The starting design was a 63-residue minibinder that laid two helices and their connecting loop against the human C20orf45 homolog. Its first helix made most of the contacts, reaching the target's strands, loops and helices, while the second rested mainly on hydrophobic side chains alongside.

Target sequence: MKIWTSEHIFNHPWETVTKAAMQKYPNPMNPSVFGVDVLDRNVDQQGRLHSKRLLSTEWGLPSIVRSLIGNTRTCTYIQEQSVVDPKEKTFELQSTNITFTNMVSVDERLIYRPHPEDPEKTMLTQEAIISVKGVSLSSYLEGLMASTISTNAGKGREAMEWVIRRLNTEIEELAMTARGTLRTPMAAAVADK

Starting binder: MSEEEREEKRRIARRRMKESLQAFITVLAMLLEMGYADPEEAREKLKEFFKELDKWAEEFLSQ

Structure prediction before any mutation:
Amino acid sequence: MKIWTSEHIFNHPWETVTKAAMQKYPNPMNPSVFGVDVLDRNVDQQGRLHSKRLLSTEWGLPSIVRSLIGNTRTCTYIQEQSVVDPKEKTFELQSTNITFTNMVSVDERLIYRPHPEDPEKTMLTQEAIISVKGVSLSSYLEGLMASTISTNAGKGREAMEWVIRRLNTEIEELAMTARGTLRTPMAAAVADK
Amino acid sequence: MSEEEREEKRRIARRRMKESLQAFITVLAMLLEMGYADPEEAREKLKEFFKELDKWAEEFLSQ
Repeated sequence: MKIWTSEHIFNHPWETVTKAAMQKYPNPMNPSVFGVDVLDRNVDQQGRLHSKRLLSTEWGLPSIVRSLIGNTRTCTYIQEQSVVDPKEKTFELQSTNITFTNMVSVDERLIYRPHPEDPEKTMLTQEAIISVKGVSLSSYLEGLMASTISTNAGKGREAMEWVIRRLNTEIEELAMTARGTLRTPMAAAVADK
Repeated sequence: MSEEEREEKRRIARRRMKESLQAFITVLAMLLEMGYADPEEAREKLKEFFKELDKWAEEFLSQ
């Protein structure tokens, strides 16, 4: 079992980062994610938004690898559970693989909250727990995953920055449309969705 | 060690290498989903992993 932890500061308000995290896929930094399905979404008695999503990932395997493992295309399904608490201004996200659990378990927890010293910034804390069991080289695989996450943590953060830029561009375009067509019901209806 | 015992040990090694390769592919798929790797980096790590499997197999078969 290997544990990786990290902290990061986004130079964006909590509401912006939270919206981007919920609309993260698709983006060019996660090309292997081909499906995102909302399985459940509800608001509890305290006004917190609970969501459960299924993420589907796949990447093309070299033909020699497919021959060795019996022409199995690796498709990994990840269950994501999240809670947005608008009162406390926290967004917590927990994800785990639900495929191949007899060999690999990866549990990731992310918490987004306003930076304690600057409300225009967002603090992200992350933890990943990696366990590979019942196979040869299990410790090597755990170490490989932990070291790759540590080396490449910035790539995951680049995806969030890209989504934030895209959302900001879309807001600006809708604002320009609304100003140019103030009495157009269709433009107001689009901006309202 | 008889030839039958050596062949059985080779059979076991091949099965375990296949299982470890499947676990590795699962780890890479998760790294790709999390955004901590891209497909080219994943392929390079696969090449490195084959070297580790060969080392493991050599040691296993020599025991």

Every structure and outcome here was computed, and none was measured.

## Round 1: Y36S+F49S

The binder's loop residue Tyr36 hydrogen-bonded to target Gln126, while Phe49, on the second helix, lay against target Leu137, Tyr140 and Leu141. Predicted binding was greatly reduced, and the variant could not be placed reliably. Losing two aromatic rings probably removed too much packing.

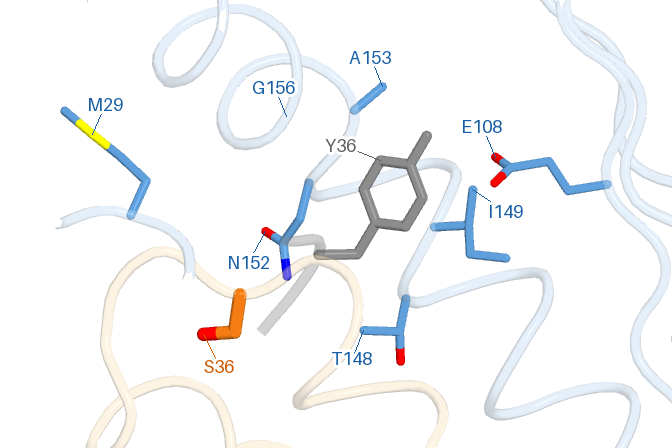
Y36S overlaid on the earlier pose near target Ile149 and Asn152, with the old side chain gray, the new one orange and target residues blue. In every panel, a dashed line is a polar contact in that particular model; the text counts only contacts that most of the models share.

## Round 2: L21I+L32F

On the first helix, Leu21 touched target Leu68 and Ile69, and Leu32 touched target Trp59. The pair scored below the start. Both new residues kept those partners, but binder Lys45 lost its hydrogen bond to target Thr148, suggesting that the altered shapes shifted the fit elsewhere.

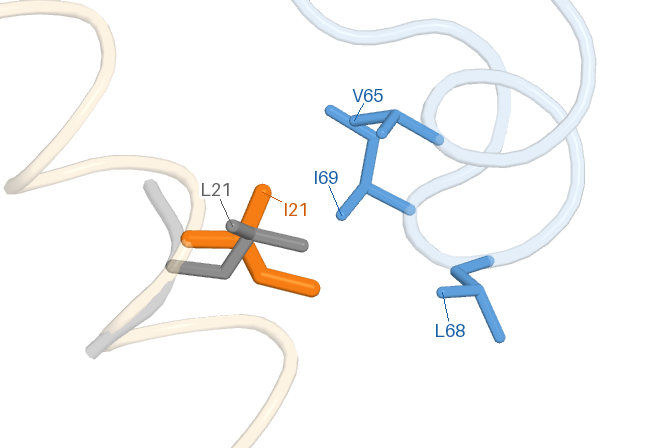
L21I beside target Val65, Leu68 and Ile69.

## Round 3: E33I+Y36K

Binder Glu33 hydrogen-bonded to target Tyr25, and Tyr36 lay against target Ile149, Asn152 and Ala153. Predicted binding was essentially unchanged, so the start was retained. Both side-chain hydrogen bonds disappeared, but Ile33 still met target Leu55, Thr57 and Ile78, and Lys36 reached target Ile149. That nonpolar contact may have sufficed.

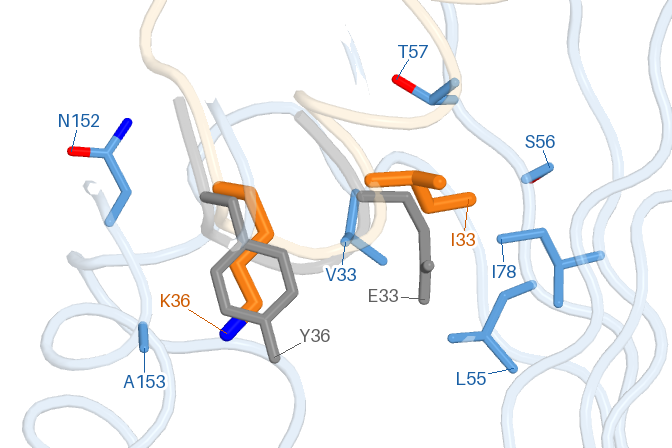
E33I+Y36K with target Leu55, Ile78 and Asn152.

## Round 4: L21I+F49G

Binder Leu21 sat against target Leu68 and Ile69, and Phe49 covered the patch around target Tyr140. The calculation strongly disfavored the variant. Both new residues only grazed the target. Glycine probably left the patch uncovered and may also have loosened the second helix.

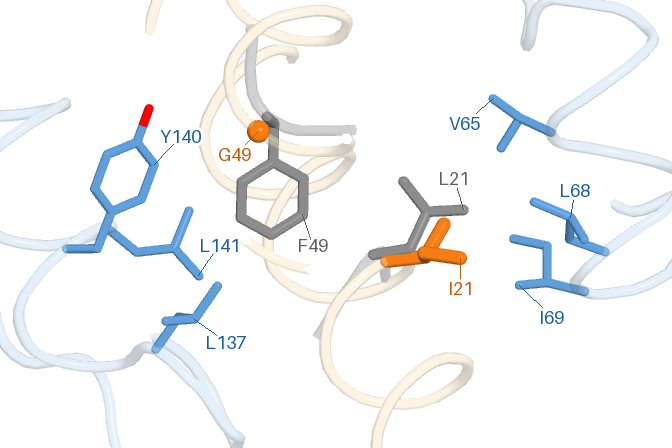
L21I+F49G with target Leu68, Ile69 and Tyr140.

## Round 5: E41N+E52W

On the second helix, Glu41 made a salt bridge with target Lys155 and a hydrogen bond to target Asn152, while Glu52 leaned on target Tyr140. This variant scored far below the start, with no dependable binding arrangement. Either the lost charge pair or the bulky tryptophan could have been responsible.

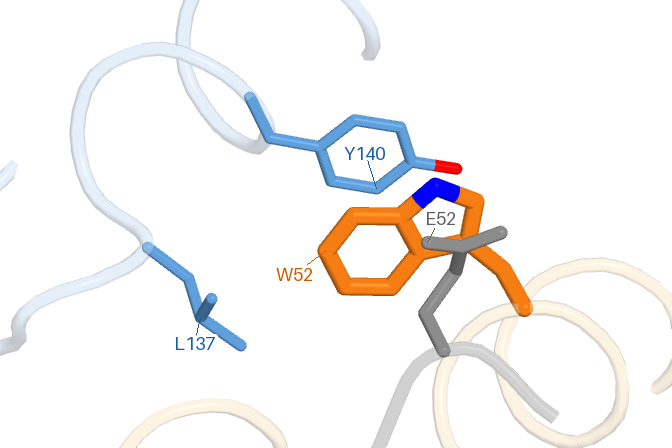
E52W near target Leu137 and Tyr140.

## Round 6: A23Y+F49L

Ala23, on the first helix, nestled against target Met103 and Val135, and Phe49 faced target Leu137, Tyr140 and Leu141. Predicted binding was sharply reduced, and the binder's placement became uncertain. Tyrosine may have been too large for its site, and leucine too small to stand in for a ring.

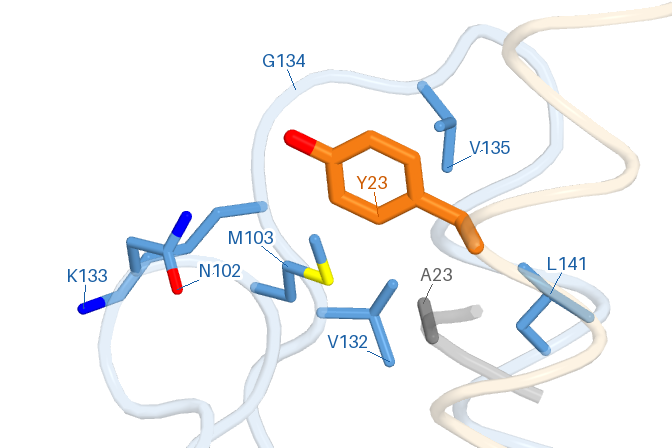
A23Y among target Met103, Val132 and Val135.

## Round 7: A29G+M34K

Late in the first helix, Ala29 lightly brushed target Thr57 and Thr76, and Met34 rested on target Glu108. The calculation favored the pair, making it the best design so far. Lys34 formed a salt bridge with target Glu108 and a hydrogen bond to target Ser95, while Gly29 made only faint contacts. Charge pairing or a closer helix fit could have helped, but neither replacement was tested alone.

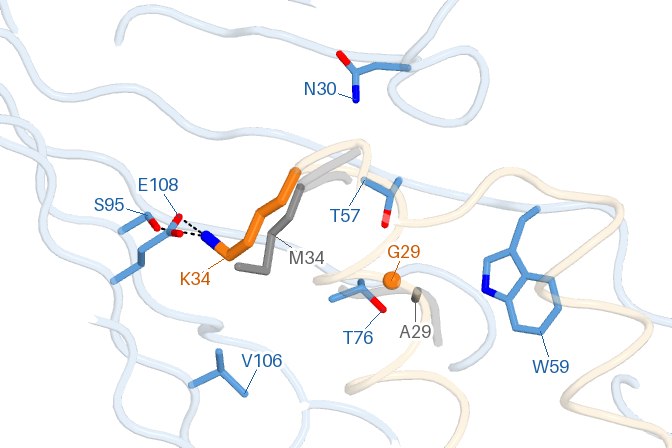
A29G+M34K with target Thr57, Ser95 and Glu108.

## Round 8: S20A+T26V

Binder Ser20 hydrogen-bonded to the backbone of target Ser136, and Thr26 touched target Asn97 and Val104. The variant scored about level with the best design so far and was set aside. Ala20 still touched target Ser136, and Val26 met target Trp59, Phe100 and Val104, perhaps offsetting the lost bond.

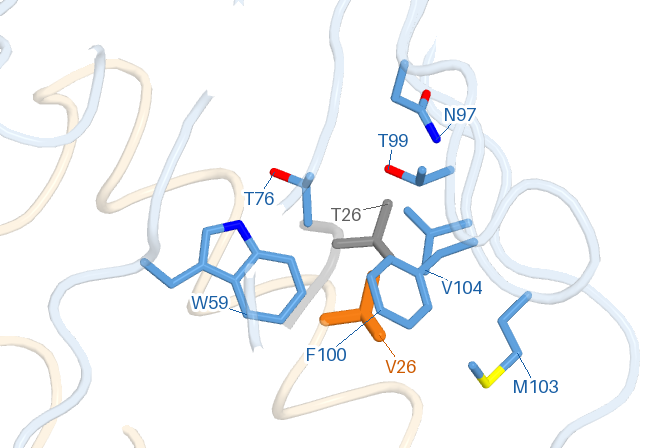
T26V among target Trp59, Phe100 and Val104.

## Round 9: E33Y+P39E

Binder Glu33 hydrogen-bonded to target Tyr25 but sat near the like charge of target Glu80. Pro39, on the second helix, touched target Pro31. Predicted binding was improved, and both replacements were carried forward with A29G+M34K.

Tyr33 hydrogen-bonded to target Glu80 and settled among target Tyr25, Val33, Leu55 and Ile78, while Glu39 reached target Trp59. Trading charge repulsion for a hydrogen bond and ring packing is a plausible explanation, though position 39 may also have contributed.

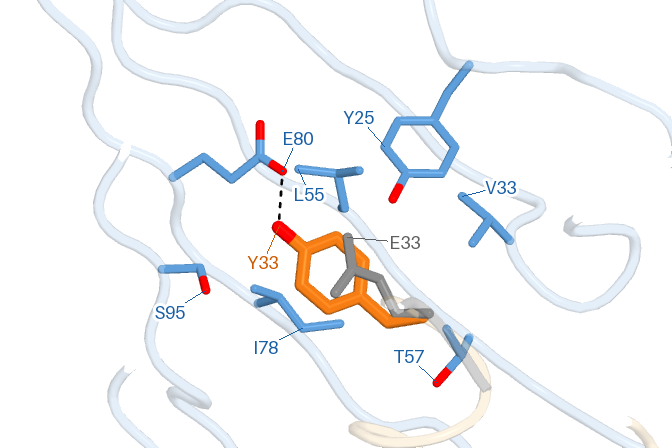
E33Y among target Tyr25, Leu55, Ile78 and Glu80.

## Round 10: L31S+F49Y

Binder Leu31 pressed against target Met145 and Thr148, and Phe49 occupied the patch around target Tyr140. The result fell far below the best design so far. Tyr49 kept the ring's partners and bonded to the backbone of target Ser136, but Ser31 hardly reached the target. Lost leucine packing is a likely cause, although accommodating the tyrosine hydroxyl may also have been costly.

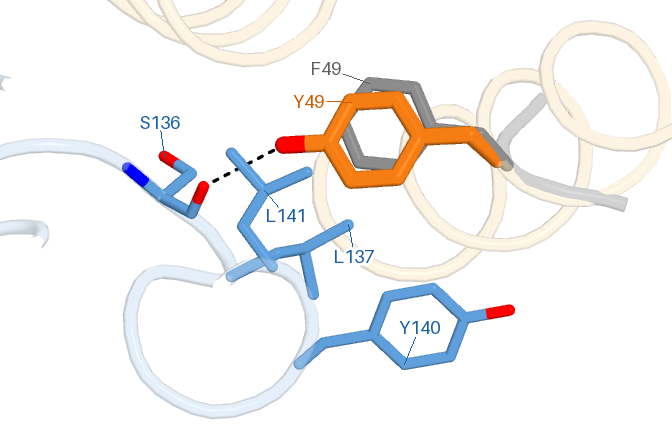
F49Y beside target Ser136, Leu137, Tyr140 and Leu141.

## Round 11: E19F+K34S

Binder Glu19 only skimmed the target near Phe100, while Lys34 held its salt bridge with target Glu108. The calculation showed no real preference, and neither replacement was kept. Phe19 met target Met103, and Ser34 hydrogen-bonded to target Glu108. Either these contacts compensated or the salt bridge mattered little.

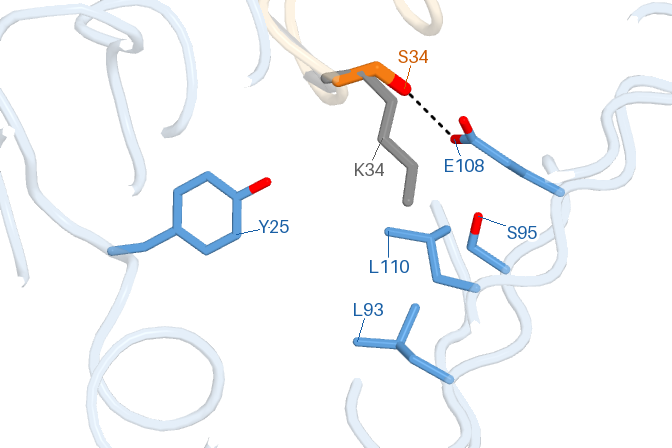
K34S near target Ser95 and Glu108.

## Round 12: T26V+K34M

Binder Thr26 lay against target Asn97, Phe100 and Val104, and Lys34 linked target Ser95 and Glu108. Predicted binding stayed about the same, and the pair was dropped. Val26 added target Thr99 to its neighbors, and Met34 simply rested on target Glu108. This cautions against crediting the gain in round 7 to lysine alone.

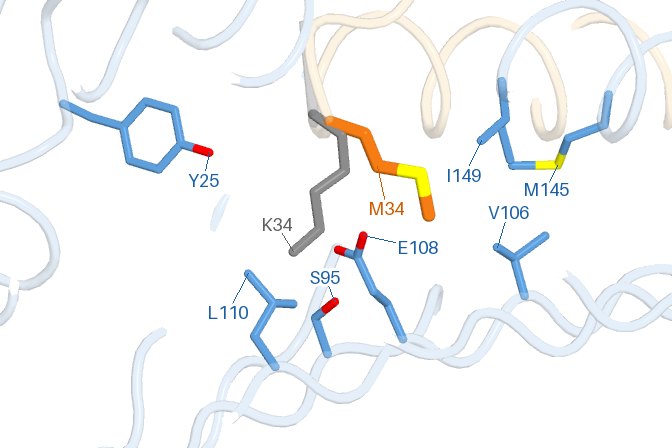
K34M near target Ser95, Val106 and Glu108.

## Round 13: A23E+R43V

Binder Ala23 touched target Phe100 and Val135, whereas Arg43, on the second helix, scarcely reached target Trp59 and Gly60. The pair was heavily disfavored by the calculation. Val43 remained peripheral, and Glu23 bonded to the backbone of target Gly134 amid target Met103, Val104 and Val132. Crowding a charge into this greasy site probably explains why binder Arg16, Ser20 and Gln22 lost hydrogen bonds.

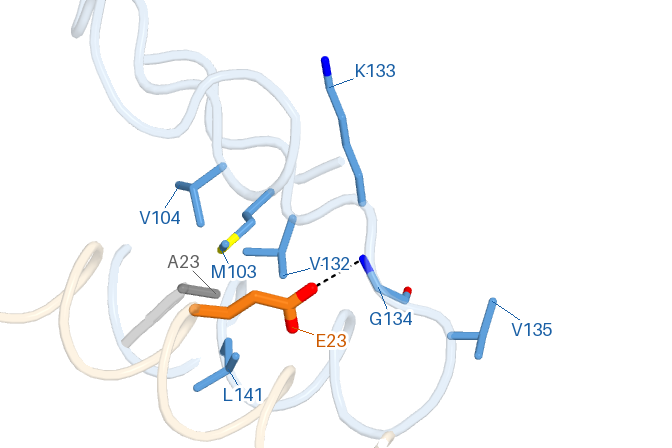
A23E among target Met103, Val104, Val132 and Gly134.

## Round 14: L21K+A23K

Binder Leu21 contacted target Val65, Leu68 and Ile69, and Ala23 faced target Phe100 and Val135. With two lysines, predicted binding was greatly reduced. Lys21 made no lasting contact. Lys23 bonded to the target backbone at Lys133 and Ser136, but binder Arg16, Ser20 and Gln22 again lost their bonds. Long, charged side chains seem poorly suited to these nonpolar sites.

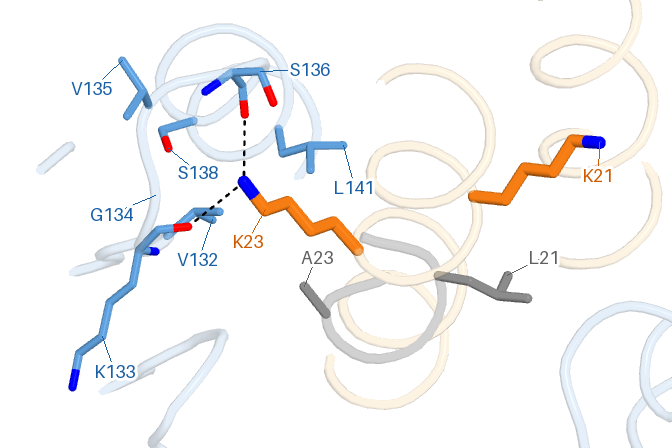
L21K+A23K with target Lys133, Ser136 and Leu141.

## Round 15: L21I+A23V

The same binder positions changed again, Leu21 by target Leu68 and Ile69, and Ala23 by target Phe100 and Val135. The variant roughly tied with the best design so far, which stayed in place. Ile21 retained target Ile69, and Val23 fitted among target Met103, Val104, Val132, Val135 and Leu141. Position 23 apparently had room for a modest nonpolar addition.

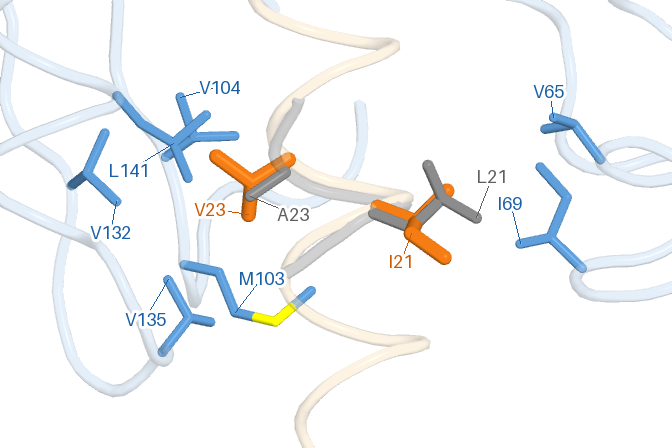
L21I+A23V with target Ile69, Met103 and Val135.

## Round 16: F24Y+Y36T

Binder Phe24 touched target Trp59, Leu141 and Leu144, while Tyr36 hydrogen-bonded to target Glu108 and Gln126. The calculation strongly disfavored this combination. Tyr24 lost target Trp59, and Thr36 kept only target Asn152. Threonine was probably too short to fill the loop's site, though a hydroxyl among the target's leucines may have added to the cost.

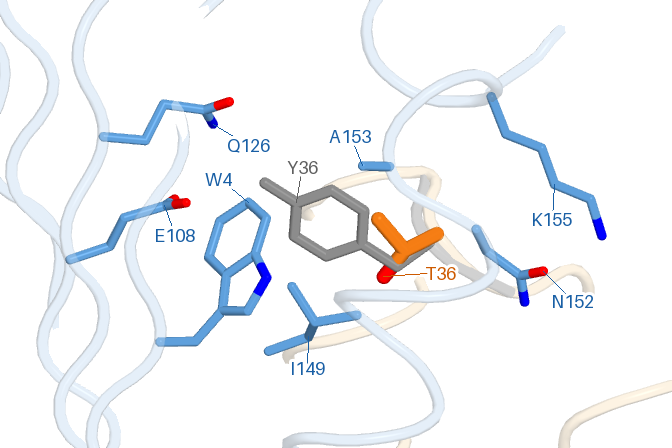
Y36T near target Glu108, Gln126, Ile149 and Asn152.

## Round 17: G29S+E39I

Binder Gly29 made a backbone hydrogen bond to target Thr57, and Glu39 leaned on target Trp59. Predicted binding was effectively unchanged, and the pair was not adopted. Ser29 bonded to target Trp59 and Thr76 instead, while Ile39 made little contact. The gains and losses may have balanced.

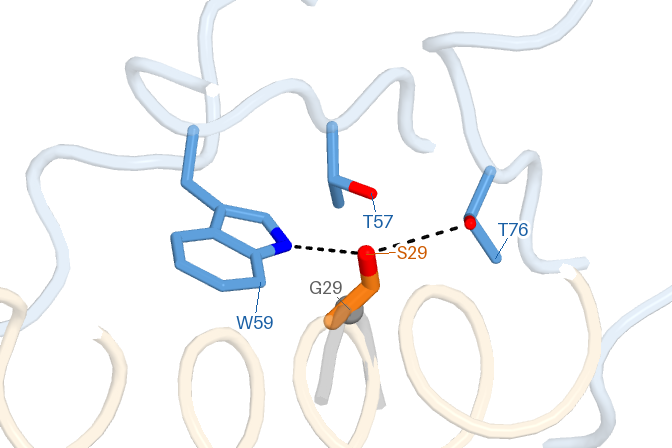
G29S beside target Thr57, Trp59 and Thr76.

## Round 18: S20P+R43N

Binder Ser20 bonded to the backbone of target Ser136, and Arg43 hovered near target Trp59 and Gly60. The variant scored far below the best design so far. Asn43 gained hydrogen bonds to both neighbors, but binder positions 16, 20 and 22 lost theirs. Proline, lacking a backbone hydrogen to donate, probably distorted the first helix.

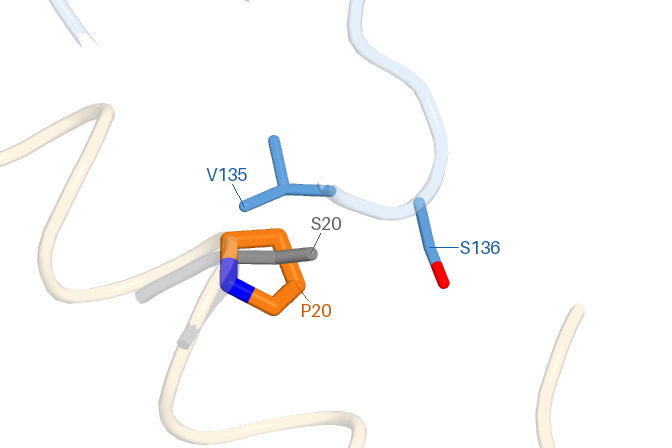
S20P beside target Val135 and Ser136.

## The final design and what the target wants

The overall best came from round 9 and carried A29G+E33Y+M34K+P39E. It scored far above the start, with a confidently predicted interface.

Final binder: MSEEEREEKRRIARRRMKESLQAFITVLGMLLYKGYADEEEAREKLKEFFKELDKWAEEFLSQ

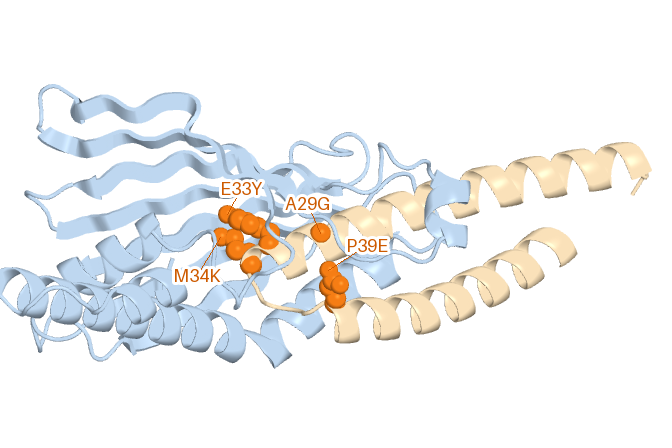
The final complex, with the target pale blue, the binder pale orange and the side chains changed by A29G+E33Y+M34K+P39E as orange spheres.

Because replacements came in pairs, lessons about single positions remain inferences. The predictions favor a hydrophobic binder face, with Leu21 against target Leu68 and Ile69, and Phe24, Leu31 and Phe49 along the target stretch from Leu137 to Thr148. Every variant that replaced Phe49 scored far lower. Binder position 23 appears to need a small nonpolar residue, and position 36 enough length to reach target Ile149, as tyrosine and lysine did.

Around that core, the predictions favor a design with Tyr33 beside target Glu80 and Glu41 paired with target Lys155. Binder positions 26, 29, 34 and 39 accepted alternatives. The calculations argue against stripping away large hydrophobic side chains, putting charge at positions 21 or 23, forcing a ring into position 23, or placing proline within the first helix.